# Designing a minibinder against ureidoglycolate hydrolase

The target is ureidoglycolate hydrolase from Nitrobacteraceae.

Target sequence: MTPNHTASHTVAAESLSPAAFAAFGDVAERPIDVRRRYLPTSDDRTEDATTFSFWISSAARLGNLPLPITTLERHPFSAQTFIPLGSSQYLAIVCDAGPDGLPDVATLRCFIAGAHQSITFARNVWHHPMTVLGAAMEFAVAMGMTGRQDDDVFVDIAGDVRAVMPQSA

Starting binder sequence: MLTERERNRENKLRAARSMLRMAIEFARTDPDSGYAGYTDEEFVDYLAQIFPRLTYEELEEIVREAR

The two are predicted to dock like this:
């Protein structure tokens, strides 16, 4: 069997919800009916990730659907939280790892998130760099860091892999 | 002089303050922002989702300071 990291593939975007995203992480939204709702992922880090780091990211790219997916990343030692600081929608693109630990592009999901939704990618989840739709928007970003040069793992995605608009009704 | 644990806690407080100041500014100036219409209690509860190891007392102080 040949590894499928060179395959052509499209994934239709879908609306972000906490339930739909649960296998990949948490979604924090405006609280309703509860004083405090604990999200299990946001503070998940290994003992190696001893430093809590926070920054404002202006490096989130403006993009459109259809979007070529040419790189994915994961963070082995910490969950990573993105808090939108504006009014734009954005794309949260994730996938499962295959048996070899590399992204299984057949499992890609593309979520369209609103600015009222903050997300945490679970530790080790393959995800695409944040892509903002329409107008530029920054994020507050938080994650644990090891102080080594191994907090980020990147892989290039070969072939013609794209996220596309939701299907027509 | 701060230990690593104390430094991490201070960074979390600083992050919560920075995020909240920006969210309040967006709520005040942009009716389409994701934070439009949030009450102070909603901001506290929202931050508690993100910073589960901060106490409600710490979060309430941050919200009060950011006004």
């Amino acid at each position: 069997m040949t590894p499928n990291h060179t395959a052509s593939h499209t994934v239709a975007a879908e609306s972000l919800s906490p339930a739909a995203f649960a296998a990949f992480g948490d979604v924090a939204e405006r609280p309703i009916d509860v004083r405090r709702r604990y999200l299990p992922t946001s503070d998940d880090r290994t003992e190696d990730a001893t430093t809590f780091s926070f920054w404002i990211s202006s490096a989130a790219r403006l993009g459109n659907l259809p979007l070529p997916i040419t790189t994915l990343e994961r963070h082995p030692f910490s969950a990573q939280t993105f808090i939108p600081l504006g009014s734009s929608q954005y794309l949260a693109i994730v996938c499962d790892a295959g048996p070899d630990g590399l992204p299984d592009v057949a499992t890609l999901r593309c979520f369209i998130a609103g600015a009222h939704q903050s997300i945490t990618f679970a530790r080790n989840v393959w995800h695409h760099p944040m892509t903002v739709l329409g107008a530029a928007m920054e994020f507050a970003v938080a994650m644990g860091m090891t102080g080594r040069q191994d907090d980020d793992v990147f892989v290039d995605i070969a072939g013609d892999v794209r996220a596309v608009m939701p299907q027509s009704a | 002089m701060l230990t690593e644990r104390e430094r991490n806690r201070e960074n979390k407080l600083r992050a919560a303050r920075s995020m909240l100041r920006m969210a309040i500014e967006f709520a005040r100036t942009d009716p389409d922002s994701g934070y439009a219409g949030y009450t102070d209690e909603e901001f506290v509860d929202y931050l508690a989702q993100i910073f589960p190891r901060l106490t409600y007392e710490e979060l309430e102080e941050i919200v009060r300071e950011a006004r």

All structures and effects on binding described here are predictions rather than measurements, and they may be mistaken.

## Candidate 1: T55W

The binder loop mutation T55W is expected to reduce affinity. T55 has no lasting contact with the target, and with tryptophan the binder cannot be placed reliably. The bulky ring may disturb the loop. The starting sequence remains the working design.

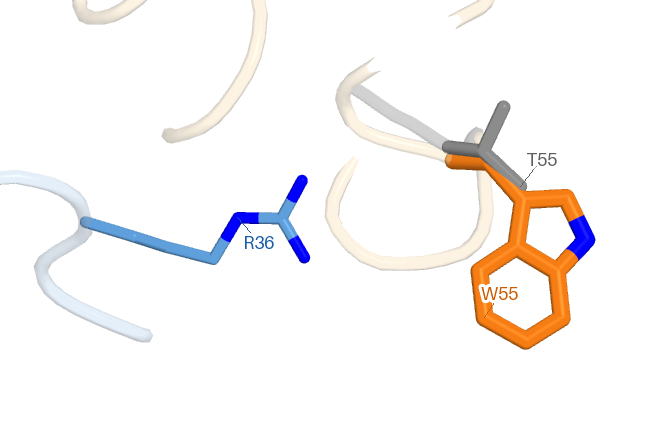
T55W is laid onto the earlier design's pose near target R36, with the old side chain gray, the new one orange and the target residue blue. In every panel, a dashed line is a polar contact in that particular model; a bond that most other predictions lack is treated as absent in the text.

## Candidate 2: M22A

In helix 1, M22A leaves predicted affinity about the same. Methionine rests against target L85, whereas alanine hardly reaches it, so this hydrophobic contact appears dispensable here. The working design keeps M22.

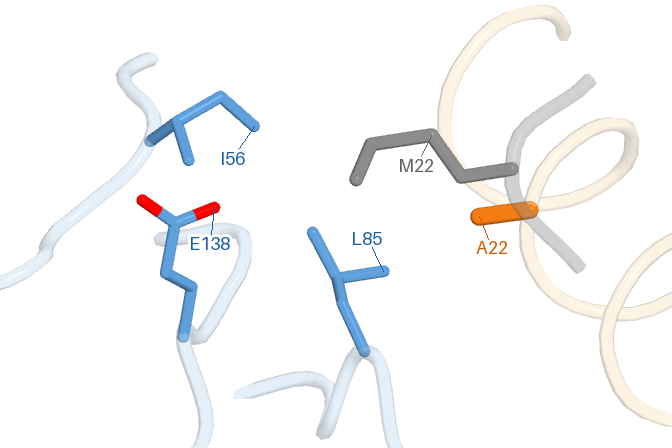
M22A is shown with target I56, L85 and E138.

## Candidate 3: E4D

Little change in affinity is expected from E4D, also in helix 1. Glutamate only grazes target T50 and T51, and the shorter aspartate makes no persistent contact. There seems to be little to lose, and the mutation is not adopted.

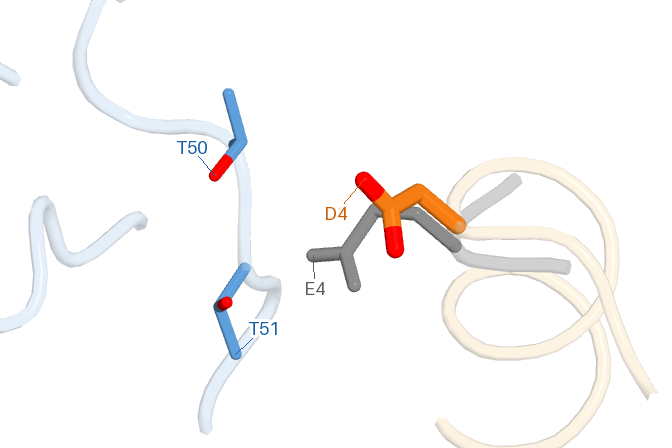
E4D is shown with target T50 and T51.

## Candidate 4: D45Y

D45Y, in helix 2, is expected to reduce affinity. Aspartate lies against target P31, while the tyrosine variant has no well-defined binding position. Either the added bulk or the lost negative charge could be responsible. D45 stays.

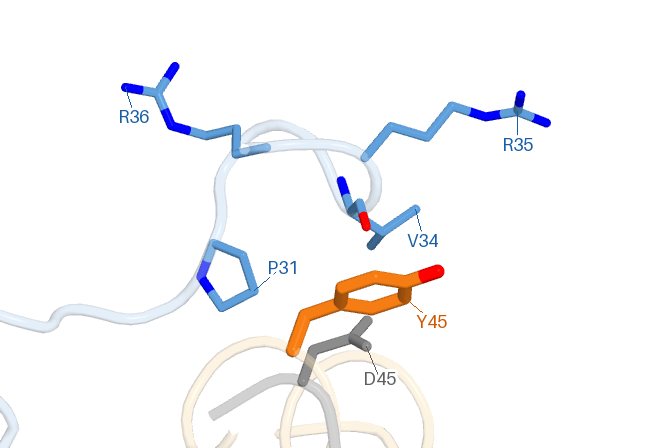
D45Y is shown with target P31, V34, R35 and R36.

## Candidate 5: D32R

Reversing a loop charge with D32R is expected to leave affinity essentially unchanged. Both side chains merely brush target S87, which suggests that the sign of the charge matters little here. The working design retains D32.

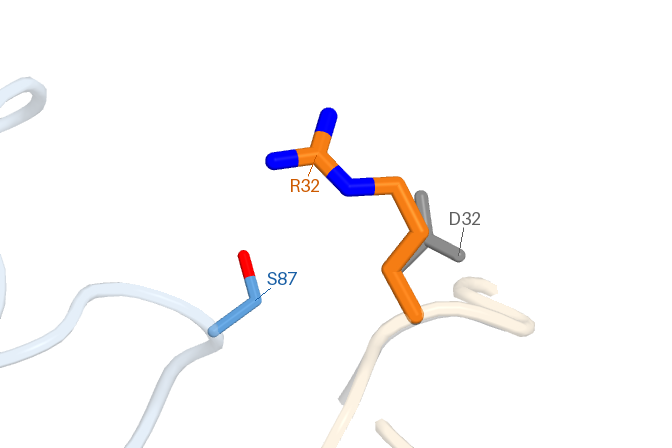
D32R is shown with target S87.

## Candidate 6: G34I

Reduced affinity is expected for G34I, in the same loop. Glycine lightly contacts target G86, A115 and H116, but with isoleucine the binder's placement becomes uncertain. A branched side chain may crowd this spot or prevent a backbone conformation that glycine allows. G34 is kept.

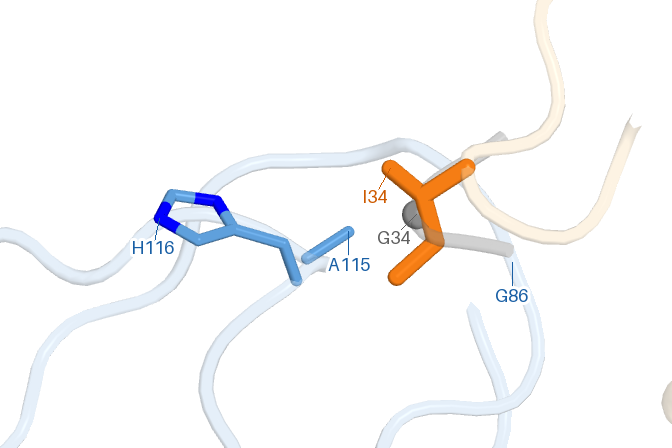
G34I is shown with target G86, A115 and H116.

## Candidate 7: Y38A

The loop mutation Y38A is expected to reduce affinity greatly. Tyrosine lies against target R30 and hydrogen-bonds to its backbone. Alanine has neither the ring nor the hydroxyl, which probably explains why no reliable complex is predicted. Y38 stays.

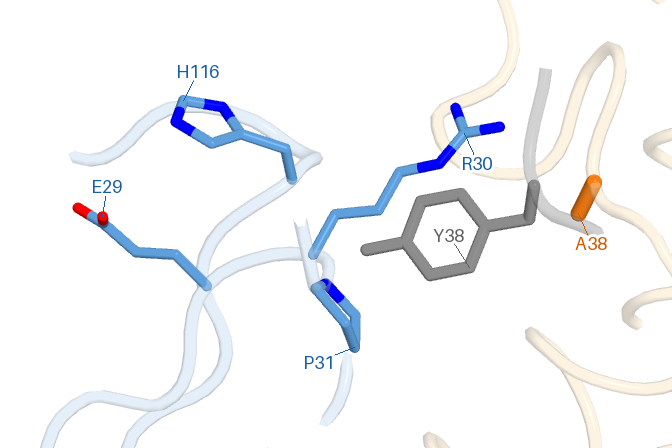
Y38A is shown with target E29, R30, P31 and H116.

## Candidate 8: D32I

Back at loop position 32, D32I is expected to reduce affinity and is set aside. Aspartate's faint contact with target S87 does not explain why the isoleucine variant lacks a clear binding mode. Since arginine is tolerated, the loop may prefer a polar residue to a hydrophobic, β-branched one.

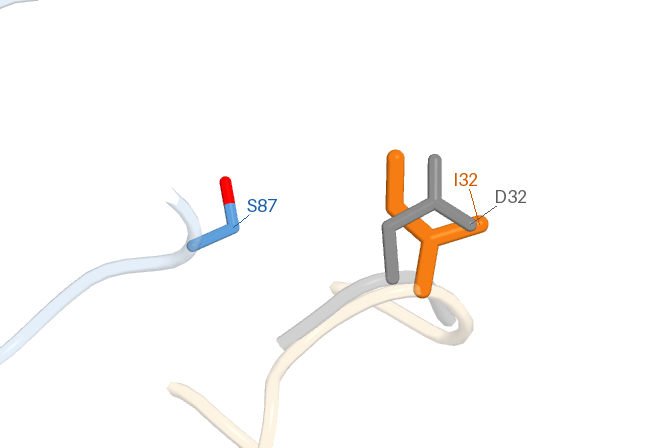
D32I is shown with target S87.

## Candidate 9: Y46K

A large reduction in affinity is expected from Y46K in helix 2. Tyrosine covers target A28 and E29 and hydrogen-bonds to target S118, whereas the lysine variant cannot be positioned with confidence. A flexible, charged chain is probably a poor substitute for a flat ring with a polar tip. Y46 is retained.

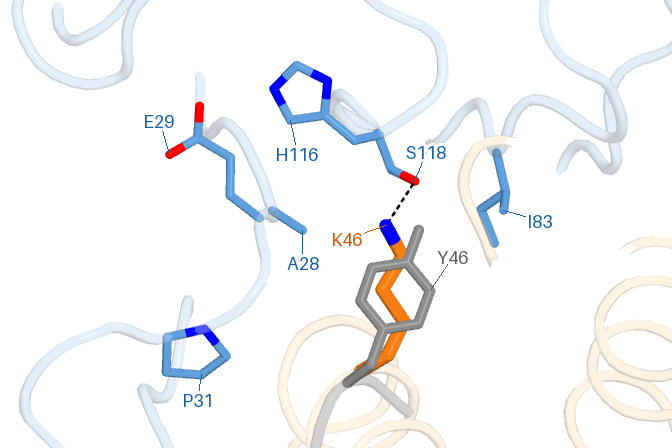
Y46K is shown with target A28, E29, P31, I83, H116 and S118.

## Candidate 10: Q49H

One helical turn along, Q49H is expected to reduce affinity sharply. Glutamine fits against target A28 and L39 and hydrogen-bonds to target R37 and the E29 backbone. Histidine leaves the complex poorly defined, perhaps because its ring cannot match the amide's reach and bonding geometry. Q49 stays.

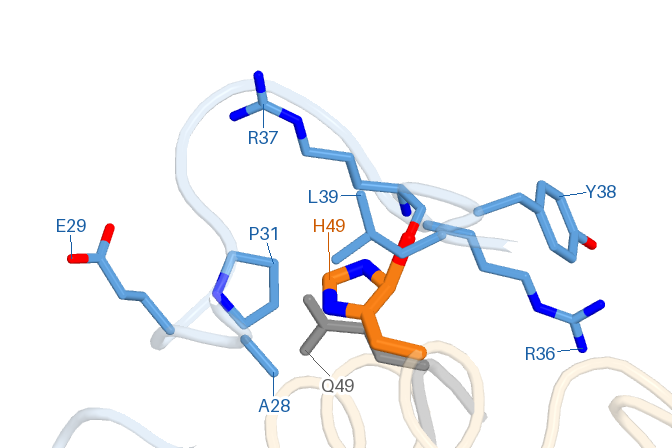
Q49H is shown with target A28, E29, P31, R36, R37, Y38 and L39.

## Candidate 11: F51N

F51N, in the loop after helix 2, is expected to reduce affinity. Binder F51 only skims target F52, too little to explain the asparagine variant's uncertain placement. The ring may instead support the binder's own fold, and it is kept.

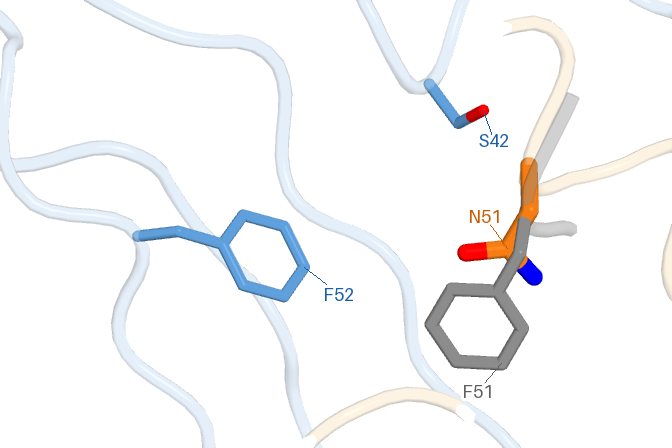
F51N is shown with target S42 and F52.

## Candidate 12: N8D

N8D, in helix 1, is expected to enhance affinity. Asparagine hydrogen-bonds to the backbone of target T50 and F52 and rests against T51 and F52. Aspartate trades these contacts for a salt bridge with target R45, while binder A15 gains packing against target F52.

In the starting design, target R45 lies near another positive charge, binder K12, so an acid here may also ease repulsion. This candidate becomes the working design.

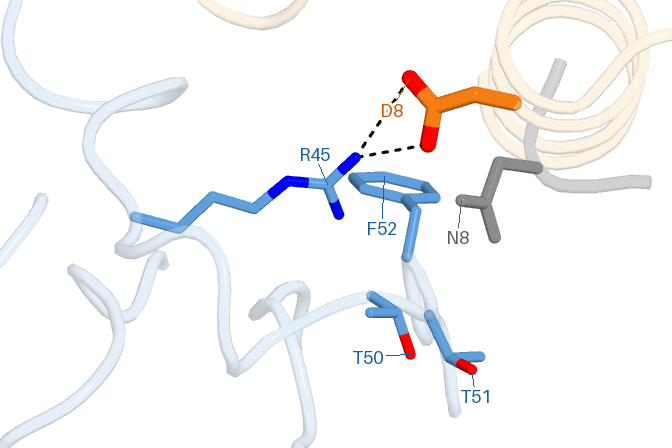
N8D is shown with target R45, T50, T51 and F52.

## Candidate 13: I50V

At the end of helix 2, I50V is expected to reduce affinity greatly. Both residues contact target I83 and hydrogen-bond through their backbone to target S42, so the contacts do not explain the loss. Valine, one carbon smaller, may fill the space less well. I50 stays.

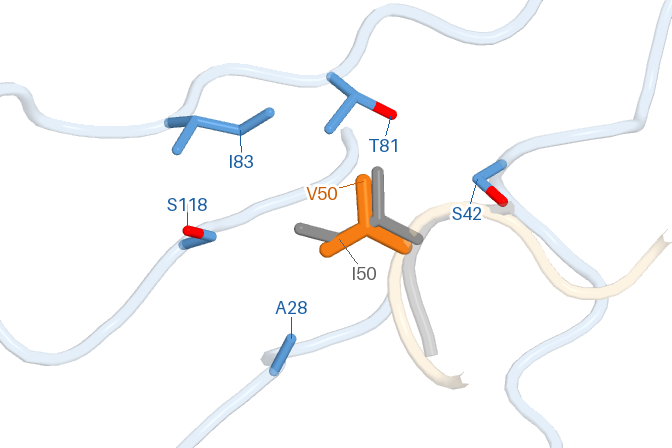
I50V is shown with target A28, S42, T81, I83 and S118.

## Candidate 14: N11G

Reduced affinity is expected from N11G in helix 1. Asparagine and glycine both make only marginal contact with target F52. The cost may therefore come from glycine's tendency to destabilize helices. The working design keeps N11.

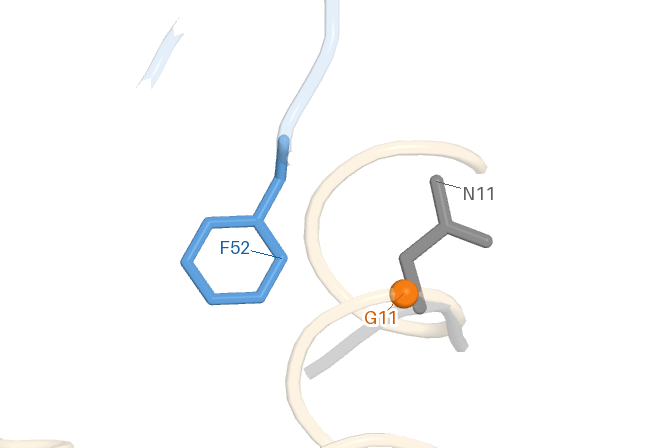
N11G is shown with target F52.

## Candidate 15: F26L

Farther along helix 1, F26L is expected to enhance affinity greatly. Phenylalanine lies against target L85 and G86. Leucine keeps the L85 contact, and binder D30 loses its hydrogen bond to target S87. These changes do not account for the gain, although a smaller hydrophobic side chain may let the helix settle more comfortably. F26L joins N8D in the working design.

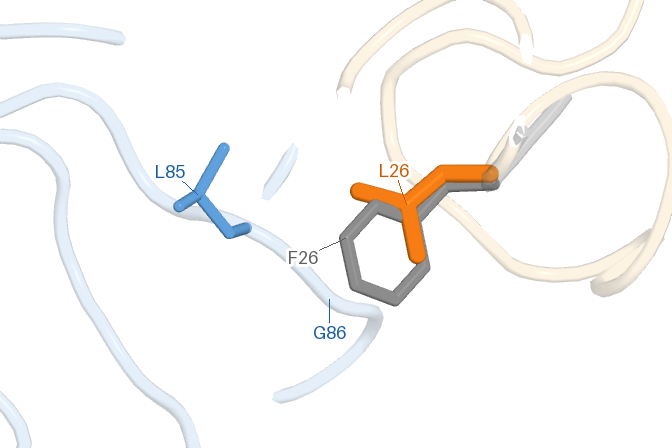
F26L is shown with target L85 and G86.

## Candidate 16: A15Y

A15Y, in the middle of helix 1, is expected to reduce affinity. Alanine sits against target F52 and F54, and tyrosine additionally reaches target A140 and A142. New hydrogen bonds link binder N11 to the target F52 backbone and the binder A36 backbone to target R30. Despite these extra contacts, the large ring may strain a fit that suits a methyl group. A15 is retained.

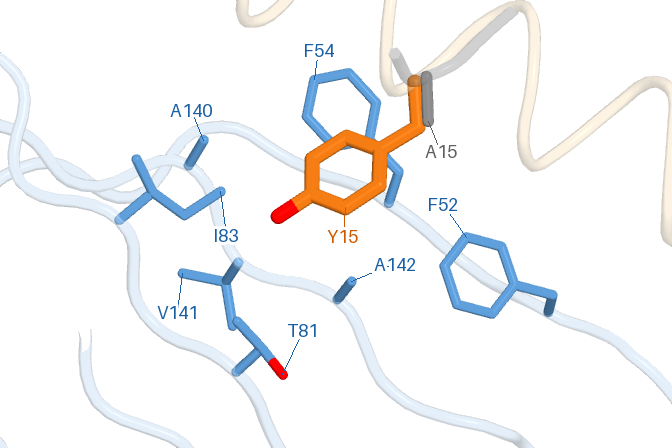
A15Y is shown with target F52, F54, T81, I83, A140, V141 and A142.

## Candidate 17: E42D

Shortening a helix 2 side chain with E42D is expected to enhance affinity. Glutamate contacts target R30 and P31 and forms a salt bridge with R30. Aspartate gives up P31 but pairs with both R30 and R35 of the target. Binder E41 also gains packing against R35 and hydrogen-bonds to it through its own backbone. The shorter acid seems better placed to engage both arginines, and it is adopted.

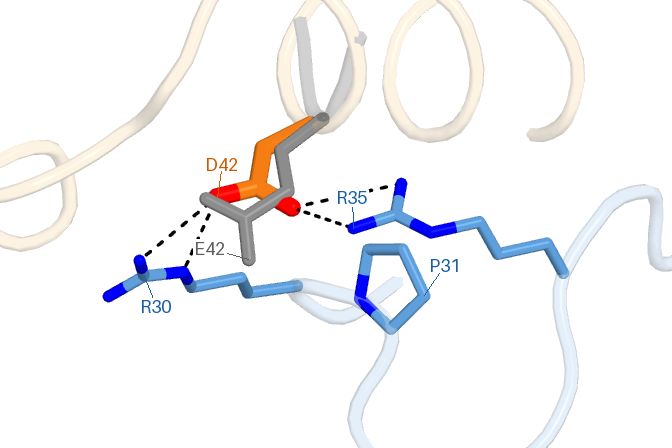
E42D is shown with target R30, P31 and R35.

## The final design and what the target favors

The best design combines N8D, F26L and E42D. It is expected to have greatly enhanced affinity over the start, and its interface is predicted with confidence.

Final binder sequence: MLTERERDRENKLRAARSMLRMAIELARTDPDSGYAGYTDEDFVDYLAQIFPRLTYEELEEIVREAR

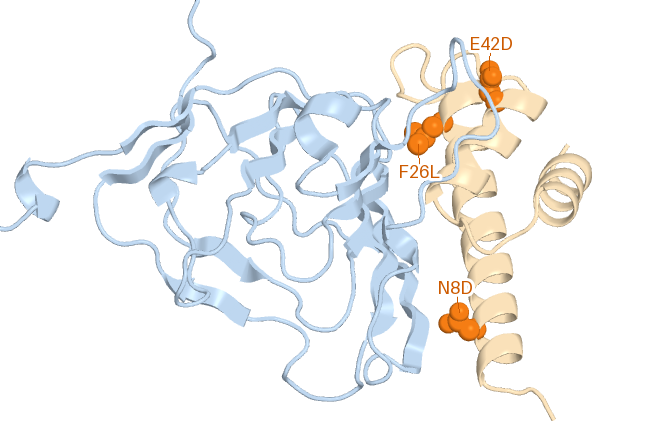
The final complex shows the target in pale blue and the binder in pale orange, with side chains that differ from the start as orange spheres.

The predictions favor short acidic side chains facing the target's arginines: binder D8 for R45, and binder D42 for R30 and R35. Binder E41 and D45 also pair with R35, while binder K12 and R53 supply positive charge for target D43.

Binder Y38, Y46, Q49 and I50 appear to carry the interface, since the replacement tried at each brings a large predicted loss. The favored chemistry is tyrosine at 38 and 46 and glutamine at 49, all combining packing with hydrogen bonds, plus the full bulk of isoleucine at 50. Along helix 1, the predictions prefer modest hydrophobic side chains, with alanine at 15 against target F52 and F54 and leucine at 26 against target L85.

The predictions argue against large aromatics at binder positions 15, 45 and 55, isoleucine at 32 or 34, glycine at 11 and asparagine at 51. Overall, they favor close fit and complementary charge over added bulk.